The target was a DUF3284 domain-containing protein from Bacillota. Its binding site was formed by helices and an adjoining set of strands, and it presented both hydrophobic and charged side chains. The binder was a nanobody (VHH) of 114 residues.

Target sequence: MQTTIRLNVNDKDLFEIMERSLLQEVNAQGKKQYKPSDIGKGFSYTKRSGKRQVKVHILNWKKPHLYEARFTSDQDMIEVAYQLDPISDRQVDVTYKEVYRKNGKDKSTFTTRLVEKKAVKQAVRMLKAVEKAIQEDHSS

Starting nanobody sequence: QVQLVETGGGLVQPGGSLRLSCTASGFKVSDSFMTWYRQAPGKQRELVAVILNKRSSTNYTDSVRGRFTISRDNTKNMVYLQMNSLKPEDTAVYYCNVNFYNSWGQGTQVTVSS

Here is the predicted structure of the unmutated complex.
């Protein structure tokens, strides 16, 4: 399931927030301090989400335009992609994609499409709130 | 290991105030993009507020703008949601989060009722 929205922000500013959020999560694992240059296609780590262990695998990392990752647990798999297509220095088209699958099942179902639809709507709302927060920072 | 624990929920009268706290361990809130979400019974989970990791710029959903304030205390490594002028429609479970991919915990219940 995917959607494209237009945000009135610079692509590099948005990607920096994403990169910094990822670094915080990776470095919370405790043993090694990773730098931005350590993150790229093929990088992986494990995190906890509630009581579930989640393996994260970076599928694509092309600054400032593409972030794609797979999240795998004992129950399900989620793939997400953020694609940033600059329109100008002040405007970007963001395509958010999510693929949800239950373990051992490779096919899209009515239930997986509902999960994906809810996730897409939530991502759009989050991206718009981030847009407005960036714009307030620049106006102040 | 990242851990976020929400506290400060409770029962309050309409027009009352509550301060929710999000205690973070495993990372620094000062360096983090932080969010608050809420979910009312039978409703879709919704974004409430964001705070950026630079200059602490914030944004709010329209239904809470002017009533709720997100902030952080770097000394205590906590994020807050100050909720003023509470209304029955603010009744929900409130969650904090630290990343672009949302992982949900237990949250804290806020009930606004006379």
């Amino acid at each position: 399931m995917q959607t494209t929205i237009r945000l009135n922000v610079n692509d590099k500013d948005l990607f920096e927030i994403m990169e910094r959020s990822l670094l915080q999560e990776v470095n919370a694992q405790g043993k090694k301090q990773y730098k931005p240059s350590d993150i790229g296609k093929g990088f992986s780590y494990t995190k906890r989400s509630g009581k579930r262990q989640v393996k994260v695998h970076i599928l694509n990392w092309k600054k400032p335009h593409l972030y794609e990752a797979r999240f795998t647990s004992d129950q399900d798999m989620i793939e997400v992609a953020y694609q940033l297509d600059p329109i100008s220095d002040r405007q970007v088209d963001v395509t958010y994609k999510e693929v949800y699958r239950k373990n051992g099942k490779d096919k899209s179902t009515f239930t997986t499409r509902l999960v994906e639809k809810k996730a897409v709507k939530q991502a759009v709302r989050m991206l718009k709130a981030v847009e407005k927060a960036i714009q307030e920072d620049h106006s102040s | 290991q990242v851990q976020l624990v929400e506290t400060g929920g409770g029962l309050v009268q309409p027009g009352g105030s509550l301060r929710l706290s999000c205690t973070a361990s495993g990372f620094k809130v000062s360096d983090s993009f932080m969010t608050w979400y809420r979910q009312a019974p039978g409703k879709q989970r919704e974004l409430v507020a964001v705070i950026l990791n630079k200059r602490s710029s914030t944004n709010y959903t329209d239904s809470v703008r002017g009533r709720f304030t997100i902030s952080r205390d770097n000394t205590k490594n906590m994020v807050y949601l100050q909720m003023n002028s509470l209304k029955p429609e603010d009744t929900a479970v409130y969650y904090c989060n630290v990343n672009f991919y949302n992982s949900w915990g237990q949250g804290t219940q806020v009930t606004v009722s006379s």

Residues are numbered sequentially along each chain, without an antibody numbering scheme. All structures and outcomes were computed rather than measured, with the effect of each change inferred from the modelled interface. Each candidate was made from, and compared with, the parent sequence, meaning the best design up to that point.

## Candidate 1: F100L

In CDR3 of the starting nanobody, F100 lay against target I17, M18, S21, Y82 and M126. The F100L variant's predicted engagement with the target faded, and it was discarded. No reliable bound structure emerged. Leucine is hydrophobic but smaller than phenylalanine, and it may have left this largely nonpolar pocket underfilled.

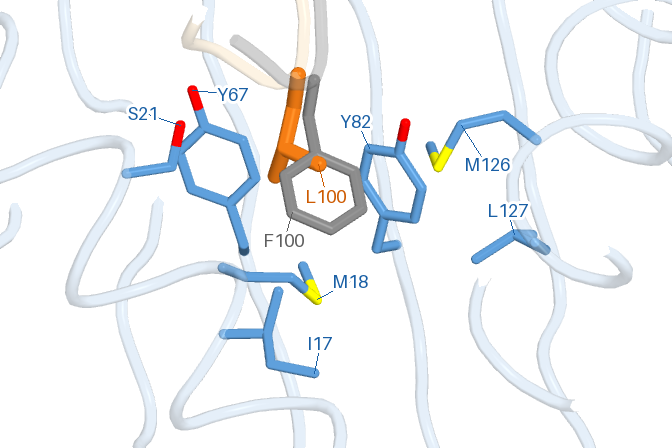
F100L is shown with target I17, M18, Y82 and M126, with the old side chain in gray, the new one in orange and target residues in blue. Throughout, dashed lines are the polar contacts of just the one model drawn; only those that persist from model to model count as bonds in the text.

## Candidate 2: F100V

F100V placed a short, β-branched side chain in the same pocket. Against the parent sequence, this variant was predicted to bind far more weakly and was rejected. Its placement was also uncertain. The penalty grew as the side chain shrank, suggesting that the pocket needed the volume and reach of the ring.

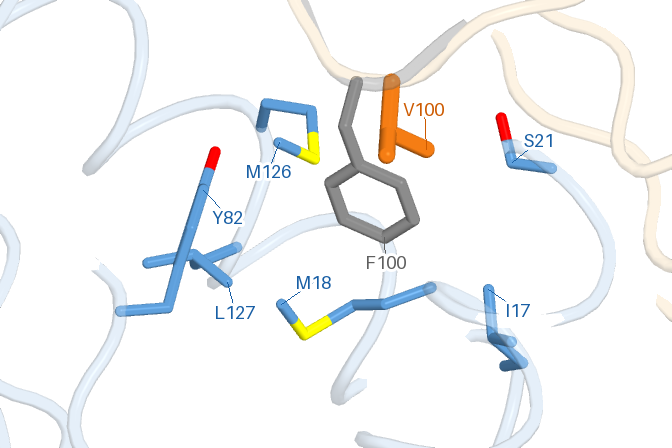
F100V is shown with target I17, M18, Y82 and M126.

## Candidate 3: S57Y+N59G+N99R+N102W

In CDR2, S57 touched target A133 and hydrogen-bonded to D137, while N59 rested on target K132 and A133. In CDR3, N99 hydrogen-bonded to target E25, and N102 had no consistent partner. The variant was expected to bind much worse and was dropped. It had no dependable binding geometry. Three small residues had become bulky, so crowding was plausible, but no single substitution could be blamed.

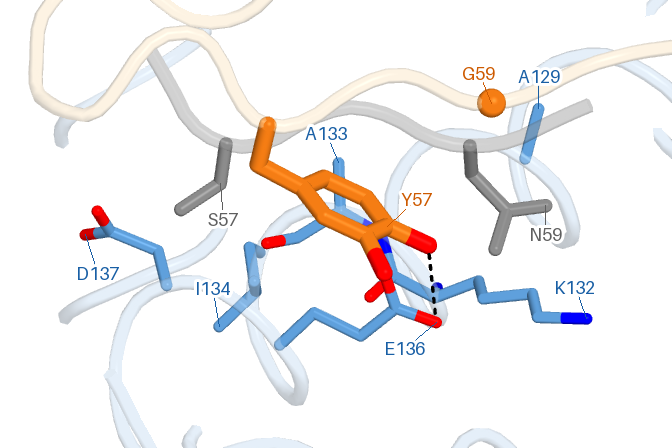
S57Y and N59G are shown with target K132, A133 and D137.

## Candidate 4: L52I+Y101P

CDR2 residue L52 sat against target I17, A133 and I134, and CDR3 residue Y101 against target F71, I78 and V80. The predicted outcome was a large loss, so the parent sequence stood. The complex could not be modelled with confidence. Proline removes an aromatic ring and constrains the backbone beside binder F100, while isoleucine moves a branch closer to the backbone. Either could have spoiled the fit.

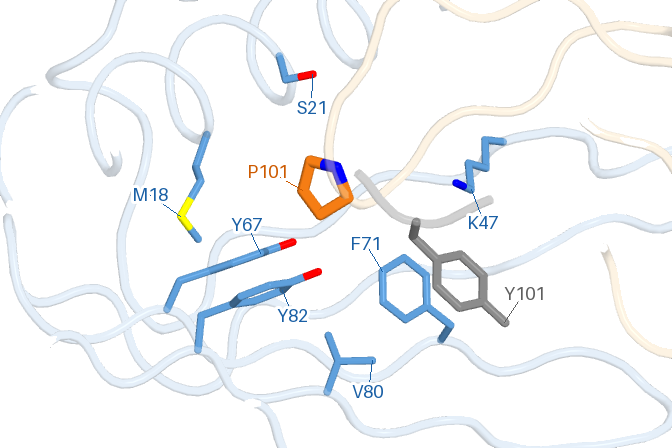
Y101P is shown with target M18, Y67, F71 and V80.

## Candidate 5: V50W

V50, at the start of CDR2, contacted target A129. The computed binding outlook for V50W was strongly negative, and it was not kept. No convincing arrangement of the two chains was found. Valine already reached the target helix, so there was probably no room for an indole ring.

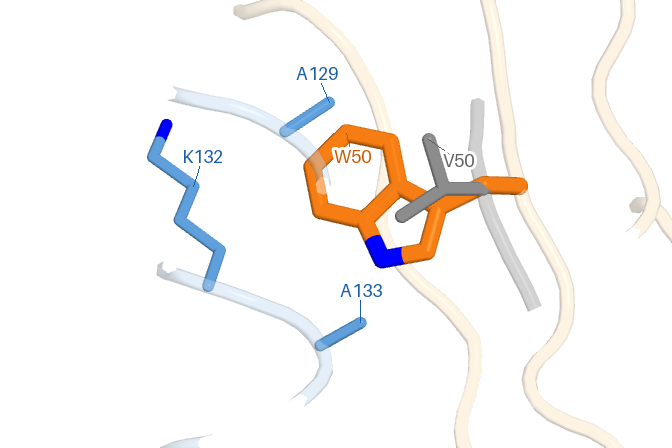
V50W is shown with target A129, K132 and A133.

## Candidate 6: S57G

S57G removed the CDR2 side chain that touched target A133 and hydrogen-bonded to D137. The variant's modelled engagement with the target intensified, and it became the parent sequence.

G57 only grazed target A133, E136 and D137, but binder T35, Y37 and L47 now met target M126. The salt bridges from binder D31 to target R20 and from binder K54 to target E16 disappeared, as did the contact of binder F33 with target I17. Glycine's small size and flexibility may have let the nanobody resettle, exchanging exposed polar interactions for framework packing.

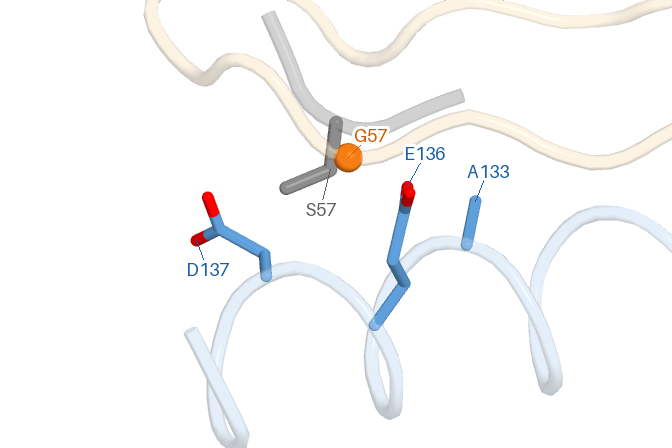
S57G is shown with target A133, E136 and D137.

## Candidate 7: Y101M+S103T

In the new parent sequence, CDR3 residue Y101 contacted target L22, E25, Y67 and F71, while S103 brushed target K47 and R48. The variant was predicted to bind more weakly and was set aside. M101 retained only target E25, T103 stayed marginal, and binder N99 lost a hydrogen bond to the backbone of target S21. Reduced hydrophobic packing at position 101 may have mattered in this setting, although the substitutions were not separated.

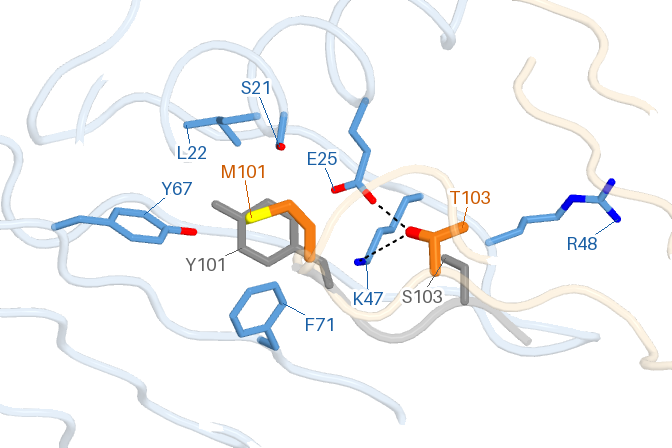
Y101M and S103T are shown with target L22, E25, K47, Y67 and F71.

## Candidate 8: D31G+N53S+S56D+G57S

D31 in CDR1 lightly touched target R20 and Q24. In CDR2, N53 skimmed target I17, R20 and S21, the S56 backbone hydrogen-bonded to target D137, and G57 lay near the same aspartate. This variant was predicted to bind worse and was not retained.

G31 and S53 made only faint contacts, and D56 had no stable one. S57 recovered its bond to target D137, while binder T35, Y37 and L47 left target M126. This reversal of the changes seen with S57G implicated serine, without clearing the other substitutions.

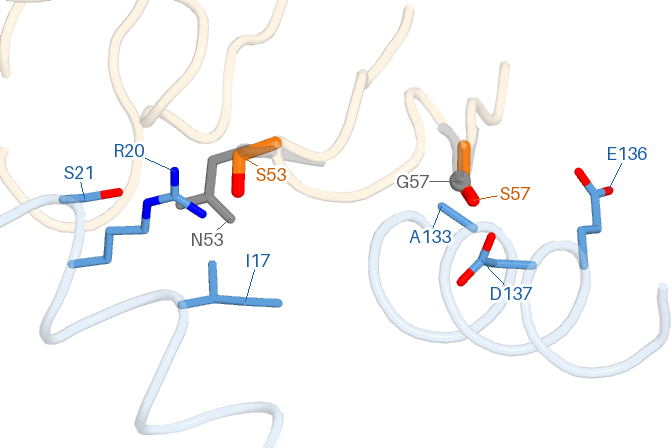
G57S and N53S are shown with target I17, R20, A133 and D137.

## Candidate 9: F33L+N53H+R55M+S56Q

CDR1 residue F33 rested on target M126 and V130. In CDR2, N53 lay loosely by target R20, R55 formed salt bridges with target E16 and D137, and S56 bonded to D137 through its backbone. The predicted outcome was essentially neutral, and the parent sequence remained.

H53 hydrogen-bonded to target E16 and R20, and Q56 preserved the backbone bond. However, L33 made only slight contact, and M55 touched target D137 without forming salt bridges. Gains and losses may have cancelled.

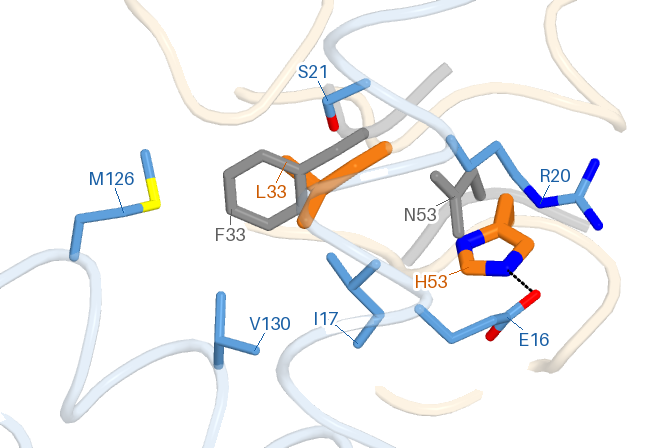
N53H and F33L are shown with target E16, R20, M126 and V130.

## Candidate 10: T58H

CDR2 residue T58 hydrogen-bonded to target E136 through both backbone and side chain. The predicted binding outlook for T58H was negative, and threonine was retained. H58 kept both kinds of bond and added packing against the glutamate, so the contacts did not explain the result.

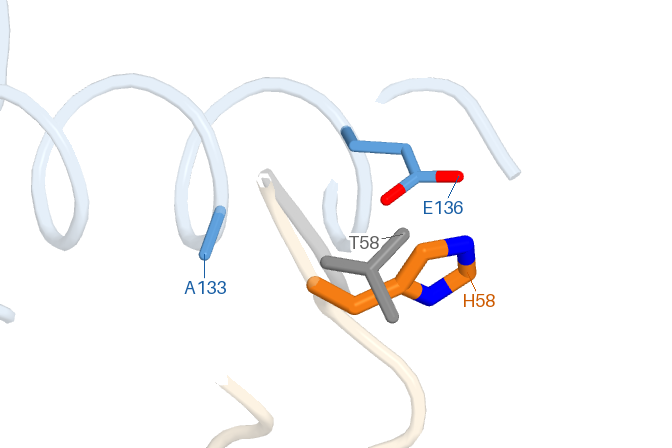
T58H is shown with target A133 and E136.

## Candidate 11: K28S+D31G+F33M+S103T

In CDR1, K28 and D31 lay at the fringe near target Q24, and F33 covered target M126 and V130. CDR3 residue S103 only brushed target K47 and R48. Predicted engagement with the target strengthened, and all four substitutions were carried forward.

The S28 backbone bonded to target Q24, while G31 remained peripheral. M33 contacted target I17 and V130 and formed a backbone hydrogen bond to S21, and T103 hydrogen-bonded to target E25 and K47. Binder N99 now met target M126, which binder T35 and Y37 had left. Flexible methionine may have suited the space between the helices, but the credit belonged to the set. D31G and S103T had each appeared in a rejected candidate, showing how a combination can mask its members.

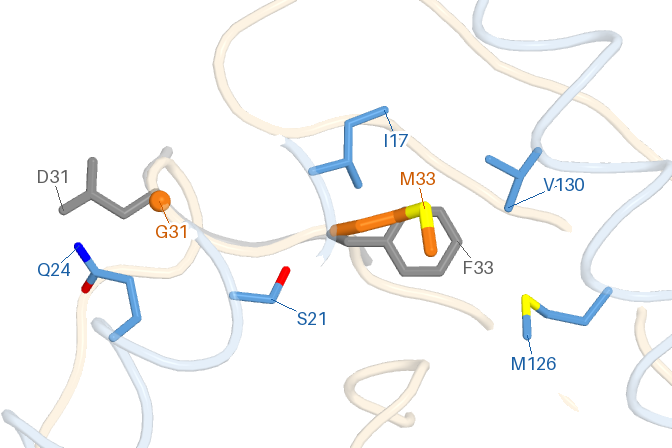
F33M and D31G are shown with target I17, S21, Q24, M126 and V130.

## Candidate 12: Y101F

Y101 in CDR3 now lay against target M18, S21, L22 and Y67. Its hydroxyl bonded to the backbone of target M18, and its own backbone to target K47. The Y101F variant was predicted to bind more tightly and became the parent sequence.

F101 preserved the packing and the bond to target K47. Binder V2 and Q3 also engaged target R48, and binder F27 reached target A28. Burying a hydroxyl carries a desolvation cost, which its hydrogen bond may not have repaid in this mostly hydrophobic site.

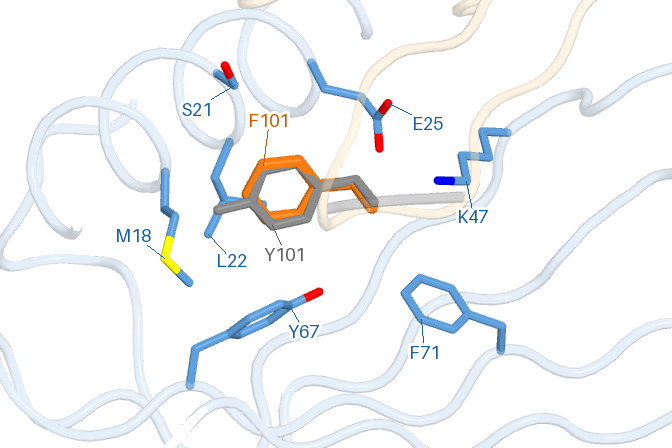
Y101F is shown with target M18, S21, L22, K47 and Y67.

## Candidate 13: G31T+G57S

G31 in CDR1 grazed target R20, S21 and Q24, and the backbone of G57 in CDR2 bonded to target D137. The variant was expected to bind worse, so both glycines stayed. T31 hydrogen-bonded to target Q24 and S57 to target D137, but the backbone bond from binder T58 to target E136 was among the contacts lost. Although not isolated here, serine again appeared to secure a local bond at the expense of the wider fit.

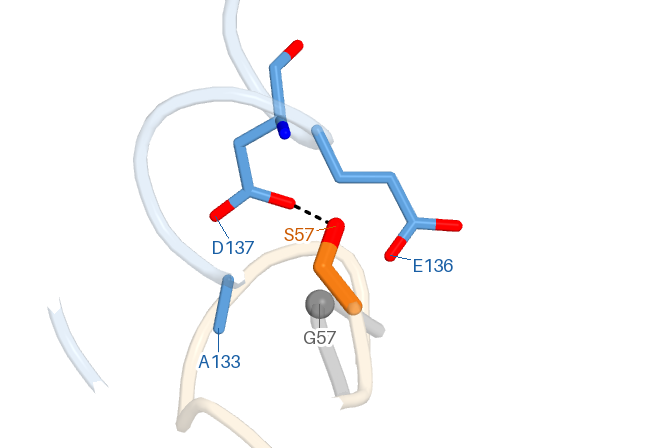
G57S is shown with target A133, E136 and D137.

## Candidate 14: G31K+G57Y+T58I

This candidate replaced the same two glycines, near target Q24 and D137 respectively, along with T58, the CDR2 partner of target E136. The computed outcome was a large loss, and it was discarded. The complex was too uncertain for contacts to be assigned. Tyrosine may have crowded the helix, consistent with candidate 3, while isoleucine could not supply threonine's side-chain hydrogen bond. The contribution of the lysine was unknown.

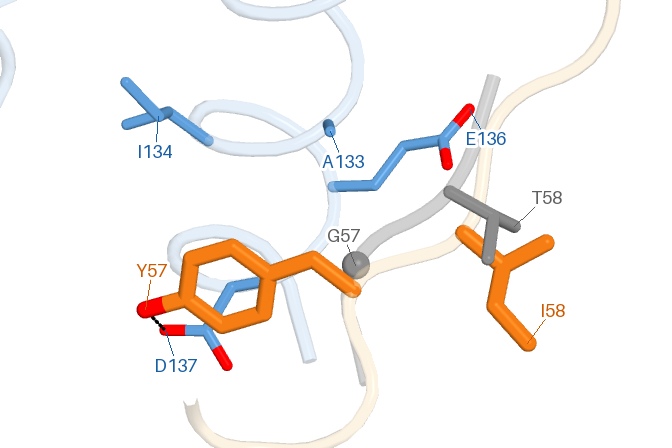
G57Y and T58I are shown with target A133, E136 and D137.

## Candidate 15: N53F+R55K

In CDR2, N53 contacted target I17 and R20 and bonded to the I17 backbone, while R55 formed a salt bridge with target D137. The predicted binding outlook was positive, and both substitutions entered the parent sequence.

F53 spread across target E16, I17 and R20. K55 lacked the salt bridge but still touched target D137 and bonded to the backbone of S140. Binder S32 gained contacts with target R20 and Q24, while binder Q1 and V2 lost some with the strands. The ring may have covered the isoleucine and the aliphatic parts of its charged neighbours, though its effect was not separated from that of K55.

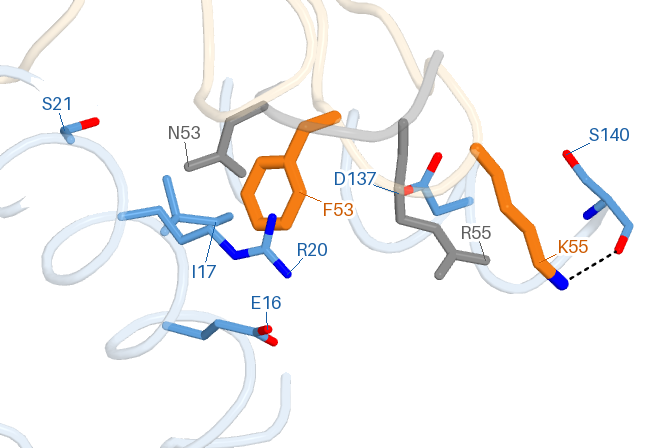
N53F and R55K are shown with target E16, I17, R20, D137 and S140.

## Candidate 16: S28G+S56D+F101M

The backbones of S28 in CDR1 and S56 in CDR2 bonded to target Q24 and D137, respectively. F101 in CDR3 lay on target S21, L22 and Y67, with a backbone bond to K47. Modelled engagement with the target increased, and the three substitutions were adopted.

G28 and D56 kept only slight contact. M101 preserved the interactions of phenylalanine and added target M18 and E25. Binder Q1 regained a bond to target Q53 and binder V2 its backbone pairing with target R48, while binder S32 lost its recent contacts. Methionine packed far more extensively than in candidate 7, suggesting that its value depended on the surrounding sequence.

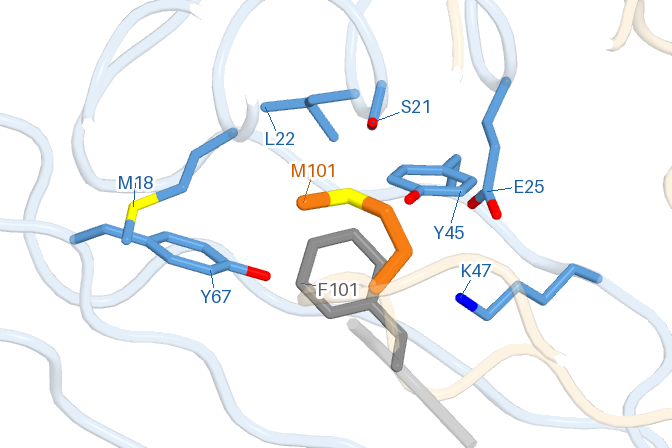
F101M is shown with target M18, S21, L22, E25 and Y67.

## Candidate 17: N102F

CDR3 residue N102 touched target F71 and made a backbone hydrogen bond to target S49. The N102F variant was predicted to bind more weakly and was rejected. F102 still met target F71, but the backbone bond was lost, along with the contacts of binder Q1 and V2 with target Q53, K47 and R48. The larger ring may have displaced the nanobody from the strands.

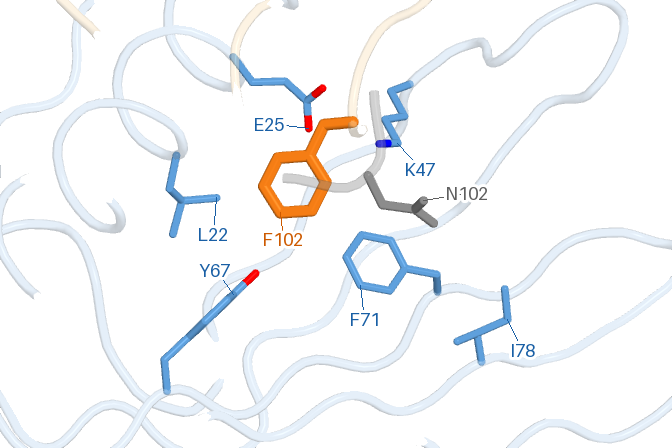
N102F is shown with target L22, K47, Y67 and F71.

## The resulting design and the target's preferences

The best design overall was candidate 16, which differed from the start by K28G+D31G+F33M+N53F+R55K+S56D+S57G+Y101M+S103T. It had a confidently modelled interface and was predicted to bind far better than the starting nanobody.

Final sequence: QVQLVETGGGLVQPGGSLRLSCTASGFGVSGSMMTWYRQAPGKQRELVAVILFKKDGTNYTDSVRGRFTISRDNTKNMVYLQMNSLKPEDTAVYYCNVNFMNTWGQGTQVTVSS

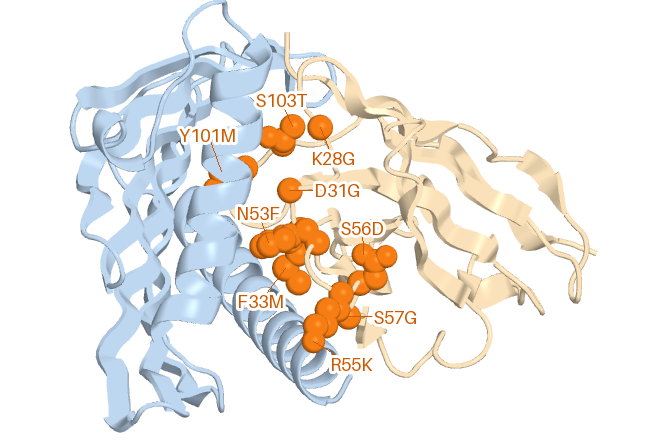
The whole final complex is shown with the target in pale blue, the binder in pale orange and the side chains that differ from the start as orange spheres.

The predictions favored a hydrophobic core supplied by CDR3. Binder F100 occupied a pocket finally lined by target L14, I17, M18, Y82, M126, L127 and V130, and smaller aliphatic replacements fared poorly. Position 101 suited a sizeable nonpolar side chain facing target M18, L22 and Y67. Phenylalanine was preferred to tyrosine there, while methionine succeeded in only one of two settings. Binder M33, L52 and F53 extended the nonpolar surface around target I17, although none was tested alone.

Along the helix bearing target A129, A133, E136 and D137, the predictions favored compact binder residues: valine at 50, glycine at 57 and threonine at 58. On the other side, binder N102 and T103 and the N-terminus hydrogen-bonded to the target's strands. The changes to avoid were shrinking F100, adding bulk at binder positions 50, 57, 58 or 102 and, less certainly, placing proline at 101. Individual hydrogen bonds and salt bridges were poor guides, since several were given up as predicted binding improved.